Reading a Basic Surface: Designing a Binder for a MarR-Family Regulator

The chemical problem here is positive charge. Our target is a DNA-binding MarR-family transcriptional regulator from Actinomycetes, and the site is crowded with arginines, among them some histidines and a few small greasy patches. A binder must answer that charge and still find something nonpolar to hold. Every statement about binding in this talk is read from computed structures; nobody has measured any of it.

Target sequence: MSDSPATLRDLLMATTRTLRKRWHERIRPWELSPHEHRALRVIGNADEPARLGVVAKSLRIVPRSVTEVVDRLESRGLTERLPDPADRRAVCVQLTSDGRRLLTELDAARDADAAEVFTRLDAAERAELARLLRKLADGHDADGHDRESRDGNSVASANEGP

Starting binder sequence: GRRRGEYAVEFEKLLAEFRAEGKSIAQMRNGLADVYEQRIGELYQEIFRLEDEGPDDPEIKAQIAALEAEIDELDESMFEAIQELARRAAAAQ

Computed backbone of the complex, before any changes:
């Protein structure tokens, strides 16, 4: 049985490793650490300048570490600090125009990488794969009750790259 | 020295943090994946640094191979953690 559950697990793990390696190799020229990359996303997704404490919580790192990450981003011209308009004693951070451009480039690189990888599958095959991966990720059985949101996010793998 | 503990992820501690934050099961799954992916990315950064230092040095190549094995172990652990979360969600029904 070439398609046993153990074989399927091995295939899935091998595919995930390939996707993750491709992604990290693709983003290598931007020379961003994982914390720097995630900080750019958190800061760029905020509707207003983000407090350093909020960034630290999102990254699950201590405040001293987020200061170092933001310092490195600022030294590269990607972020800038400013006072919180609601509390002059607080420091906020936002993307510069260069920082926003870089994040847009990373998003385009992610989209291009995904498109390149999945061109081997036609539209029907991609739809069926997505259905199956969601089924595996949701944790309910065939007759079961679904306690989780059906937000469509399946296996949290390299496909959720920055 | 052994570097495995430096990059390891503690499943139960993360779940306790997620529960204290009021996250749904879907949010916990995404949060677990994010933490594992962050730590794997750190290992890739170290690999790239080593490649820049001496790409043909046999000792550096051996260190890179060890980091790649550690990435494989983290990848397995992430898959297992997400499956365990799914099992617990199903059992709570």
């Amino acid at each position: 049985m070439s398609d046993s559950p153990a074989t399927l697990r091995d295939l899935l793990m091998a595919t995930t490793r390939t996707l993750r390696k491709r992604w990290h190799e693709r983003i290598r020229p931007w020379e961003l650490s994982p914390h720097e990359h995630r900080a750019l996303r958190v800061i760029g997704n905020a509707d207003e300048p983000a407090r350093l404490g909020v960034v630290a919580k999102s990254l699950r790192i201590v405040p001293r570490s987020v200061t170092e990450v933001v310092d490195r981003l600022e030294s590269r011209g990607l972020t800038e600090r400013l006072p919180d308009p609601a509390d002059r004693r607080a420091v906020c951070v936002q993307l510069t125009s260069d920082g926003r451009r870089l994040l847009t480039e990373l998003d385009a690189a992610r989209d291009a990488d995904a498109a390149e990888v999945f061109t081997r599958l036609d539209a029907a095959e991609r739809a069926e794969l997505a259905r199956l991966l969601r089924k595996l990720a949701d944790g309910h059985d065939a007759d079961g009750h679904d306690r989780e949101s059906r937000d469509g996010n399946s296996v949290a793998s390299a496909n959720e790259g920055p | 020295g052994r570097r495995r503990g430096e990059y390891a992820v503690e499943f139960e501690k993360l779940l306790a943090e997620f529960r204290a934050e009021g996250k749904s099961i879907a949010q916990m799954r995404n949060g677990l994946a994010d933490v594992y992916e962050q730590r794997i990315g750190e290992l890739y950064q170290e690999i790239f640094r080593l490649e820049d230092e001496g790409p043909d040095d046999p000792e550096i190549k051996a260190q890179i191979a060890a980091l790649e094995a550690e990435i494989d172990e983290l990848d397995e652990s992430m898959f297992e953690a997400i499956q365990e979360l799914a099992r617990r969600a199903a059992a709570a029904q």

The starting binder is a three-helix protein that meets charge with charge. On its helix 1, Glu21 pairs with target Arg60. On helix 2, Asp34 pairs with target Arg38, Glu37 with Arg20, and Glu51 and Asp52 with Arg28. On helix 3, Asp72, Asp75, Glu76 and Glu80 face target Arg17, Arg20 and Arg9. Among them, binder Phe18, Tyr44, Phe48 and Phe79 supply aromatic surface. This is our first baseline.

The first design carries I25R + Q38N, both on binder helix 2. It is predicted to bind about as well as the baseline, which stays in place. Arg25 gains a hydrogen bond to the backbone of target His140, where Ile25 touched nothing. Asn38 keeps its hydrogen bond to target His35 but loses Gln38's bond to the backbone of Pro34. Perhaps the gain and the loss offset each other.

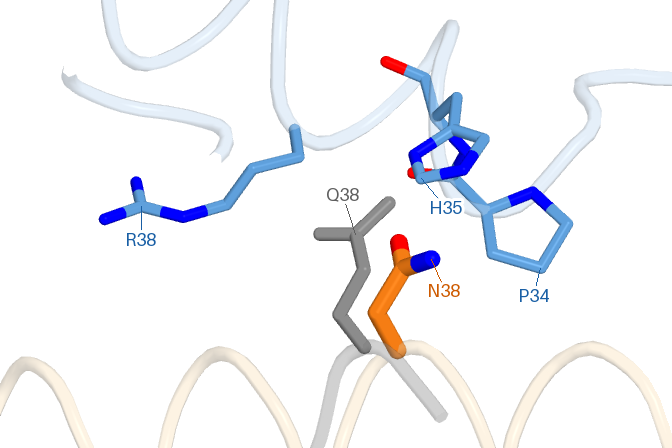
Q38N with target Pro34, His35 and Arg38; the old side chain is gray, the new one orange and the target blue. Each close-up shows one of several predicted models, with close polar atoms joined by dashes; a bond that most other predictions lack is treated as absent in the text.

The next design carries F48W + A86F, on helices 2 and 3. It is superior by the computed score, and both mutations enter the baseline. Phe48 lay against target His24, Glu25 and Arg28; Trp48 keeps His24 and Arg28. Phe86 only grazes target Asp141, where Ala86 reached nothing. Trp's larger aromatic face may suit Arg28, but these contacts alone do not explain the gain.

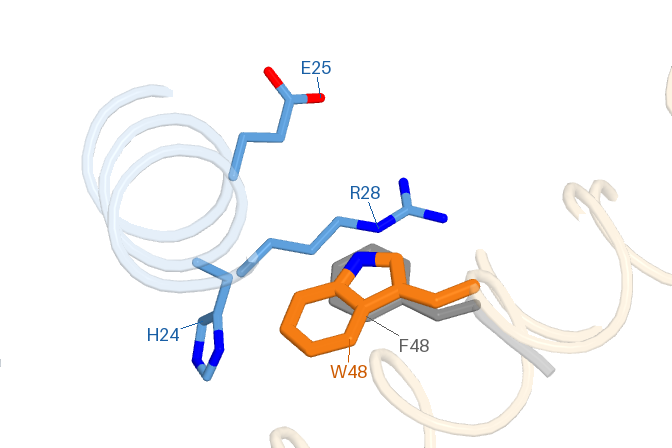
F48W beside target His24, Glu25 and Arg28.

Now K23W + Y44T + Q45S, running from the loop after helix 1 into helix 2. This design is predicted to bind worse, so the baseline stands. Trp23 does cover target Arg60, which Lys23 faced with like charge. But Tyr44 had covered Arg20, Lys21 and His24, and Thr44 just brushes His24. Ser45 loses Gln45's contact with Ser33 and Pro34, and binder Glu17, Phe18 and Glu21 all let go of Arg60. The smaller side chains at 44 and 45 probably leave too little surface.

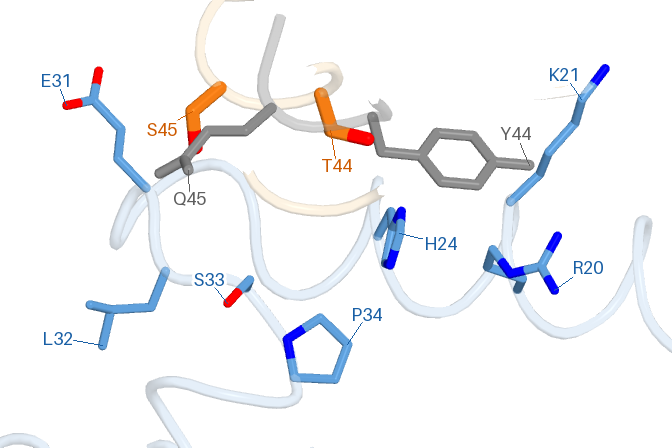
Y44T and Q45S near target Arg20, Lys21, His24, Glu31, Leu32, Ser33 and Pro34.

Next comes F18E + W48A + D72A, one mutation on each helix. It is predicted to destabilize the complex strongly, and the baseline is kept. The model does not settle on a docked arrangement, so there are no new contacts to read. In the baseline, Phe18 covers target Arg60, Trp48 covers His24 and Arg28, and Asp72 pairs with Arg17. Removing two aromatics and an acid together plausibly costs too much, though we cannot divide the blame.

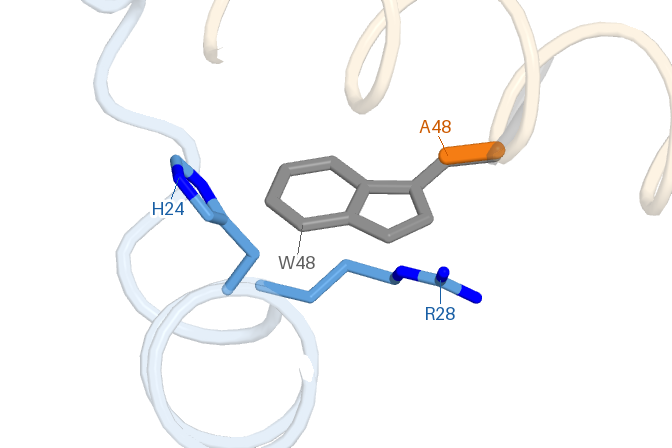
W48A at target His24 and Arg28.

The following design has Q38F + Q45D, both on helix 2. It is inferior by the score, and the baseline does not change. Phe38 gives up Gln38's hydrogen bonds to Pro34 and His35 and spreads over target His35, Arg38, Leu59 and Ile61. Asp45 merely skims Ser33 and His35, whereas Gln45 rested on Ser33 and Pro34. Binder Arg29 also loses its salt bridge to target Asp141. Phe38's new nonpolar contacts look attractive, so the contacts do not clearly explain the result.

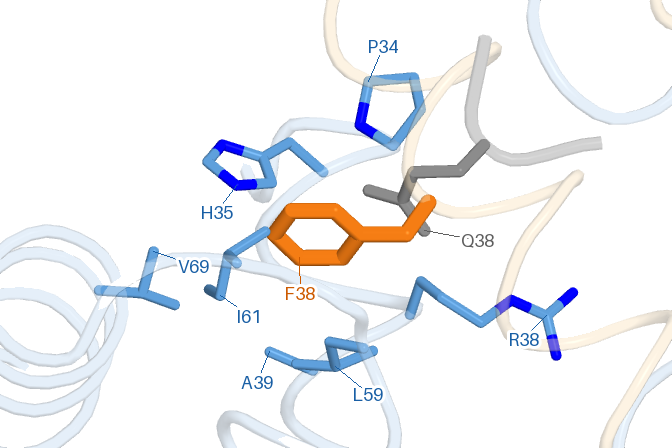
Q38F with target Pro34, His35, Arg38, Ala39, Leu59, Ile61 and Val69.

Consider E21D + N30I + I40V, from helix 1 into helix 2. The complex is predicted to be destabilized, and the baseline remains. Val40 still rests on target Arg20, as Ile40 did, and residue 30 has no steady contact either way. Asp21, however, loses Glu21's salt bridge with Arg60, and Glu17 loses its own. Asp's shorter side chain may simply fall short.

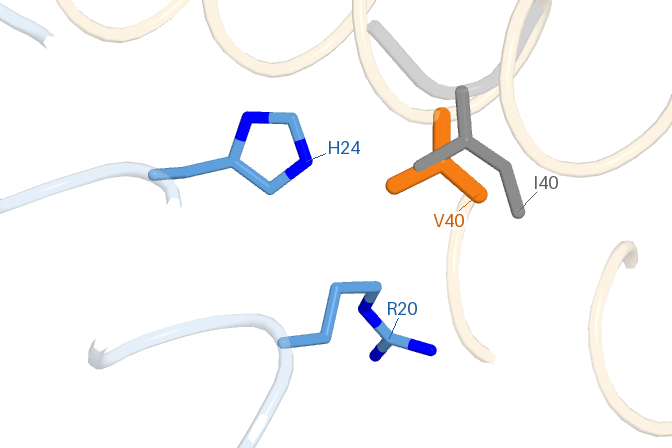
I40V near target Arg20 and His24.

Next is D34P + E37N + Y44A, all on helix 2. This design is predicted to bind far worse, leaving the baseline as it was. No reliable docked arrangement emerges. The baseline has Asp34 paired with target Arg38, Glu37 paired with Arg20, and Tyr44 covering Arg20, Lys21 and His24. Two acids and an aromatic vanish together, and proline fits poorly within a helix, so disruption is a reasonable inference.

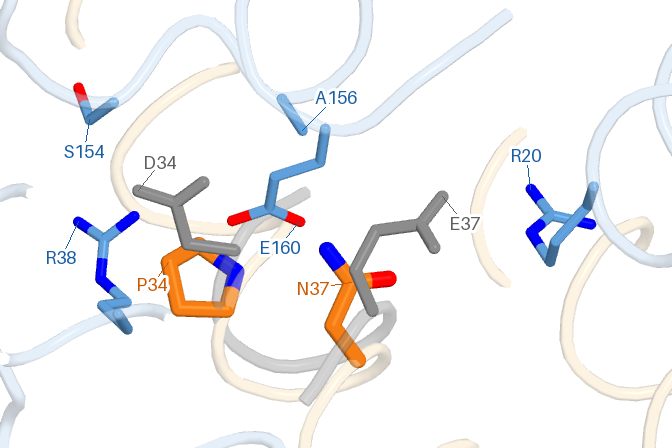
E37N and D34P laid onto the earlier design's pose, with target Arg20, Arg38, Ser154, Ala156 and Glu160.

The pair E37R + Q45K also sits on helix 2. By the score it is greatly inferior, and the baseline holds. Again the model finds no dependable placement. Glu37 had paired with target Arg20, and Gln45 had rested on Ser33 and Pro34. Two added positive charges probably repel this basic surface.

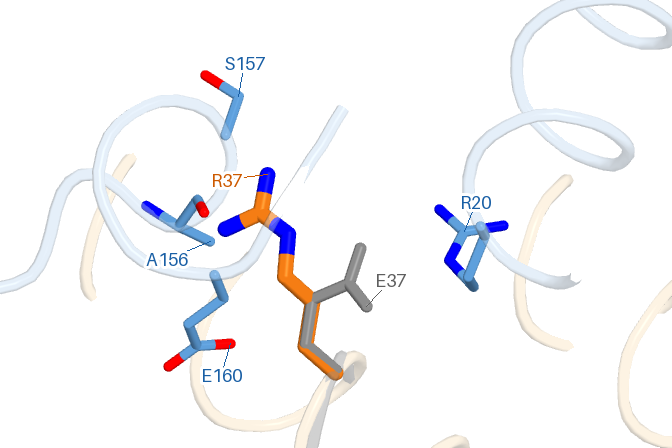
E37R laid onto the earlier design's pose, with target Arg20, Ala156, Ser157 and Glu160.

A gentler pair at neighboring positions is D34E + E37Q. It is predicted to bind worse, and the baseline is retained. Glu34 keeps both the packing and the salt bridge with target Arg38. Gln37 only grazes Arg20 and Ser157, where Glu37 made a salt bridge. Losing that negative charge is the likelier cost, though the pair was not separated.

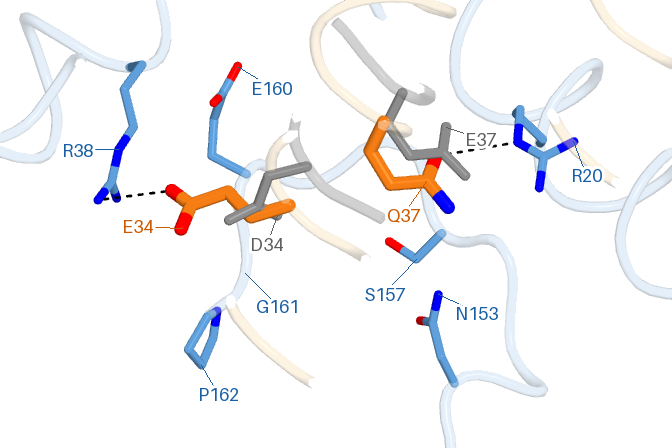
E37Q and D34E with target Arg20, Arg38, Asn153, Ser157, Glu160, Gly161 and Pro162.

Then E21K + E37D, on helices 1 and 2. The complex is predicted to be strongly destabilized, so nothing carries forward. Asp37 preserves the salt bridge with target Arg20. Lys21, though, replaces an attraction to Arg60 with like charge facing both Lys57 and Arg60, and repulsion there may drive the loss. Gln38 and Tyr44 also lose packing against Pro34 and Arg20.

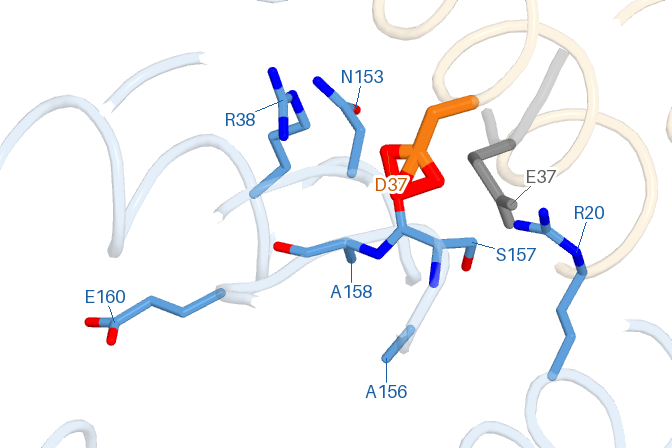
E37D near target Arg20, Arg38, Asn153, Ala156, Ser157, Ala158 and Glu160.

The next design combines I40L + E51L on helix 2 with E76D on helix 3. It is predicted to bind far worse, and the baseline survives. There is no trustworthy docked arrangement to compare. Previously Ile40 rested on target Arg20, Glu51 paired with Arg28, and Glu76 paired with Arg9 and Arg17. E51L deletes a negative charge facing an arginine, a plausible contributor among three.

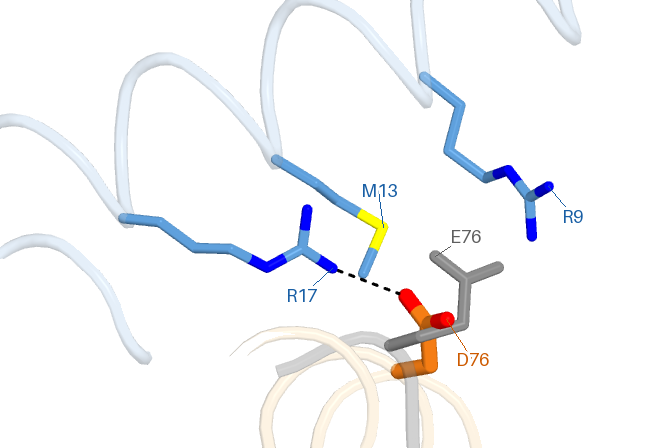
E76D beside target Arg9, Met13 and Arg17.

Here helix 2 takes Q38F + E42L + Q45D. The design is predicted to stabilize the complex, and all three mutations join the baseline. Phe38 covers target His35, Arg38, Leu59, Ile61 and Val69. Leu42 now rests on His35, which Glu42 only skimmed, and Asp45 hydrogen-bonds to His35. Q38F + Q45D without E42L scored below this same baseline, so E42L makes the difference in this setting, perhaps by extending the nonpolar surface beside Phe38.

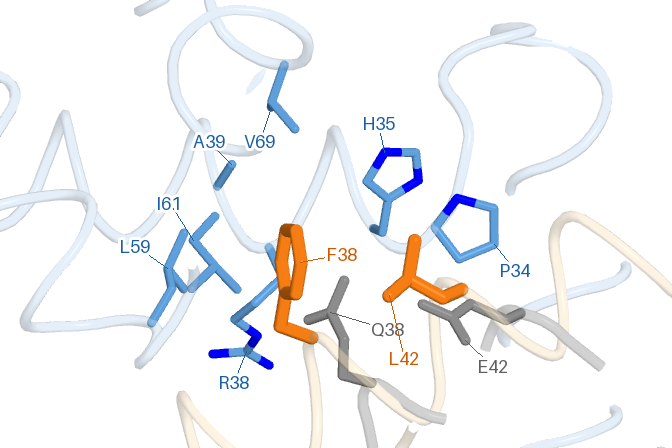
Q38F and E42L with target Pro34, His35, Arg38, Ala39, Leu59, Ile61 and Val69.

On that new baseline we try L42I + W48R + F86A. It is inferior by the score, and the baseline stays. Ile42 still rests on target His35, and residue 86 has no steady contact before or after. Trp48 had covered Ile27, Arg28, Ser33 and Pro34; Arg48 reaches only Arg28, with like charge. That repulsion and lost aromatic surface probably matter most.

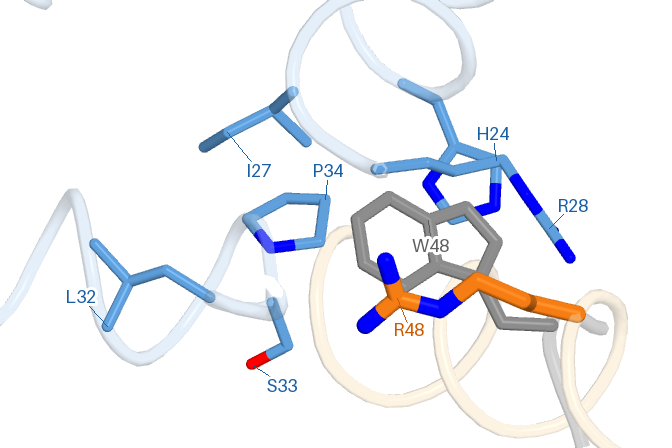
W48R near target His24, Ile27, Arg28, Leu32, Ser33 and Pro34.

Next, F38Q + W48F + F86A. This one is predicted to bind far worse, and the baseline is unchanged. Gln38 holds only target His35, abandoning Arg38, Leu59, Ile61 and Val69. Phe48 covers His24, Glu25 and Arg28 but leaves Ile27, Ser33 and Pro34. A polar side chain at 38 likely serves the greasy patch poorly, though position 48 changes too.

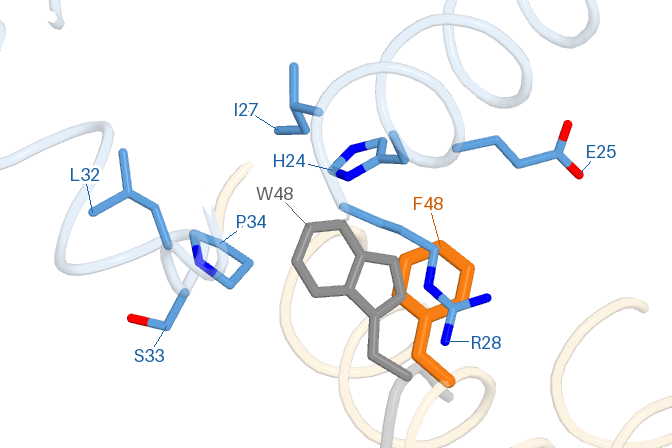
W48F with target His24, Glu25, Ile27, Arg28, Leu32, Ser33 and Pro34.

Moving to helix 3, we have M78Q + Q83L. It is predicted to bind better, and both mutations enter the baseline. Gln78 brushes target Arg20 just as Met78 did. Leu83 rests on Arg9, where Gln83 touched nothing, and Phe86 now finds Leu136 and Ala137. More nonpolar contact is a plausible reason, but the pair was never split.

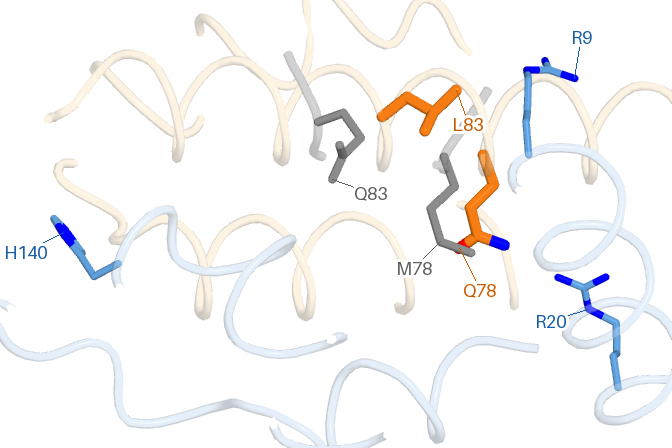
Q83L and M78Q near target Arg9, Arg20 and His140.

Then F38L + A90E + Q93Y, from helix 2 to the binder's tail. The design is greatly inferior by the score, so the baseline stands. Leu38 holds target Arg60 and Ile61 but loses His35, Arg38 and Leu59. Glu90 touches nothing, and Tyr93 loses Gln93's hydrogen bond to His140. Leu is nonpolar like Phe but smaller and not aromatic, which may be why it covers less.

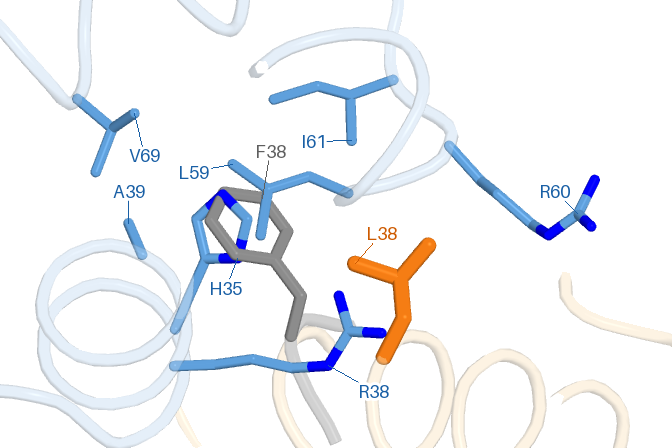
F38L with target His35, Arg38, Ala39, Leu59, Arg60, Ile61 and Val69.

That leaves the baseline as the overall best: F48W + A86F + Q38F + E42L + Q45D + M78Q + Q83L, predicted to bind far better than the starting binder.

Final binder sequence: GRRRGEYAVEFEKLLAEFRAEGKSIAQMRNGLADVYEFRIGLLYDEIWRLEDEGPDDPEIKAQIAALEAEIDELDESQFEAILELFRRAAAAQ

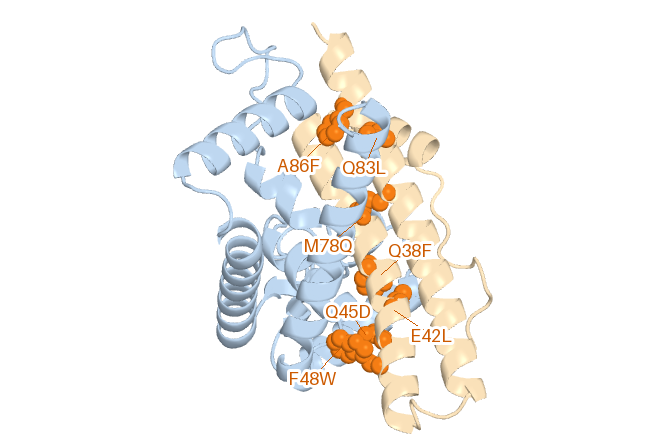
The whole final complex, target pale blue and binder pale orange, with side chains that differ from the start as orange spheres.

So what does this target want? The predictions favor acids facing its basic residues: binder Glu21 toward Lys57 and Arg60, Asp34 toward Arg38, Glu37 toward Arg20, and Glu51 toward Arg28. Every replacement tried at these positions sits in a losing design, although Glu34 and Asp37 kept their salt bridges, so their own cost is unknown. Between the acids, the predictions favor broad nonpolar or aromatic surface: Phe38 over Leu59 and Ile61, with Leu42 beside it on His35; Tyr44 near His24; Trp48 over Arg28 and Pro34. Phe38 without Leu42 fared worse than Gln38, so treat those two as partners. Leu83 and Phe86 appear to extend the contact on helix 3, with less certainty. Avoid adding positive charge at 21, 37, 45 or 48, and avoid trimming the aromatics at 44 and 48. Most of these mutations traveled in company, so each lesson is a good hypothesis to test alone.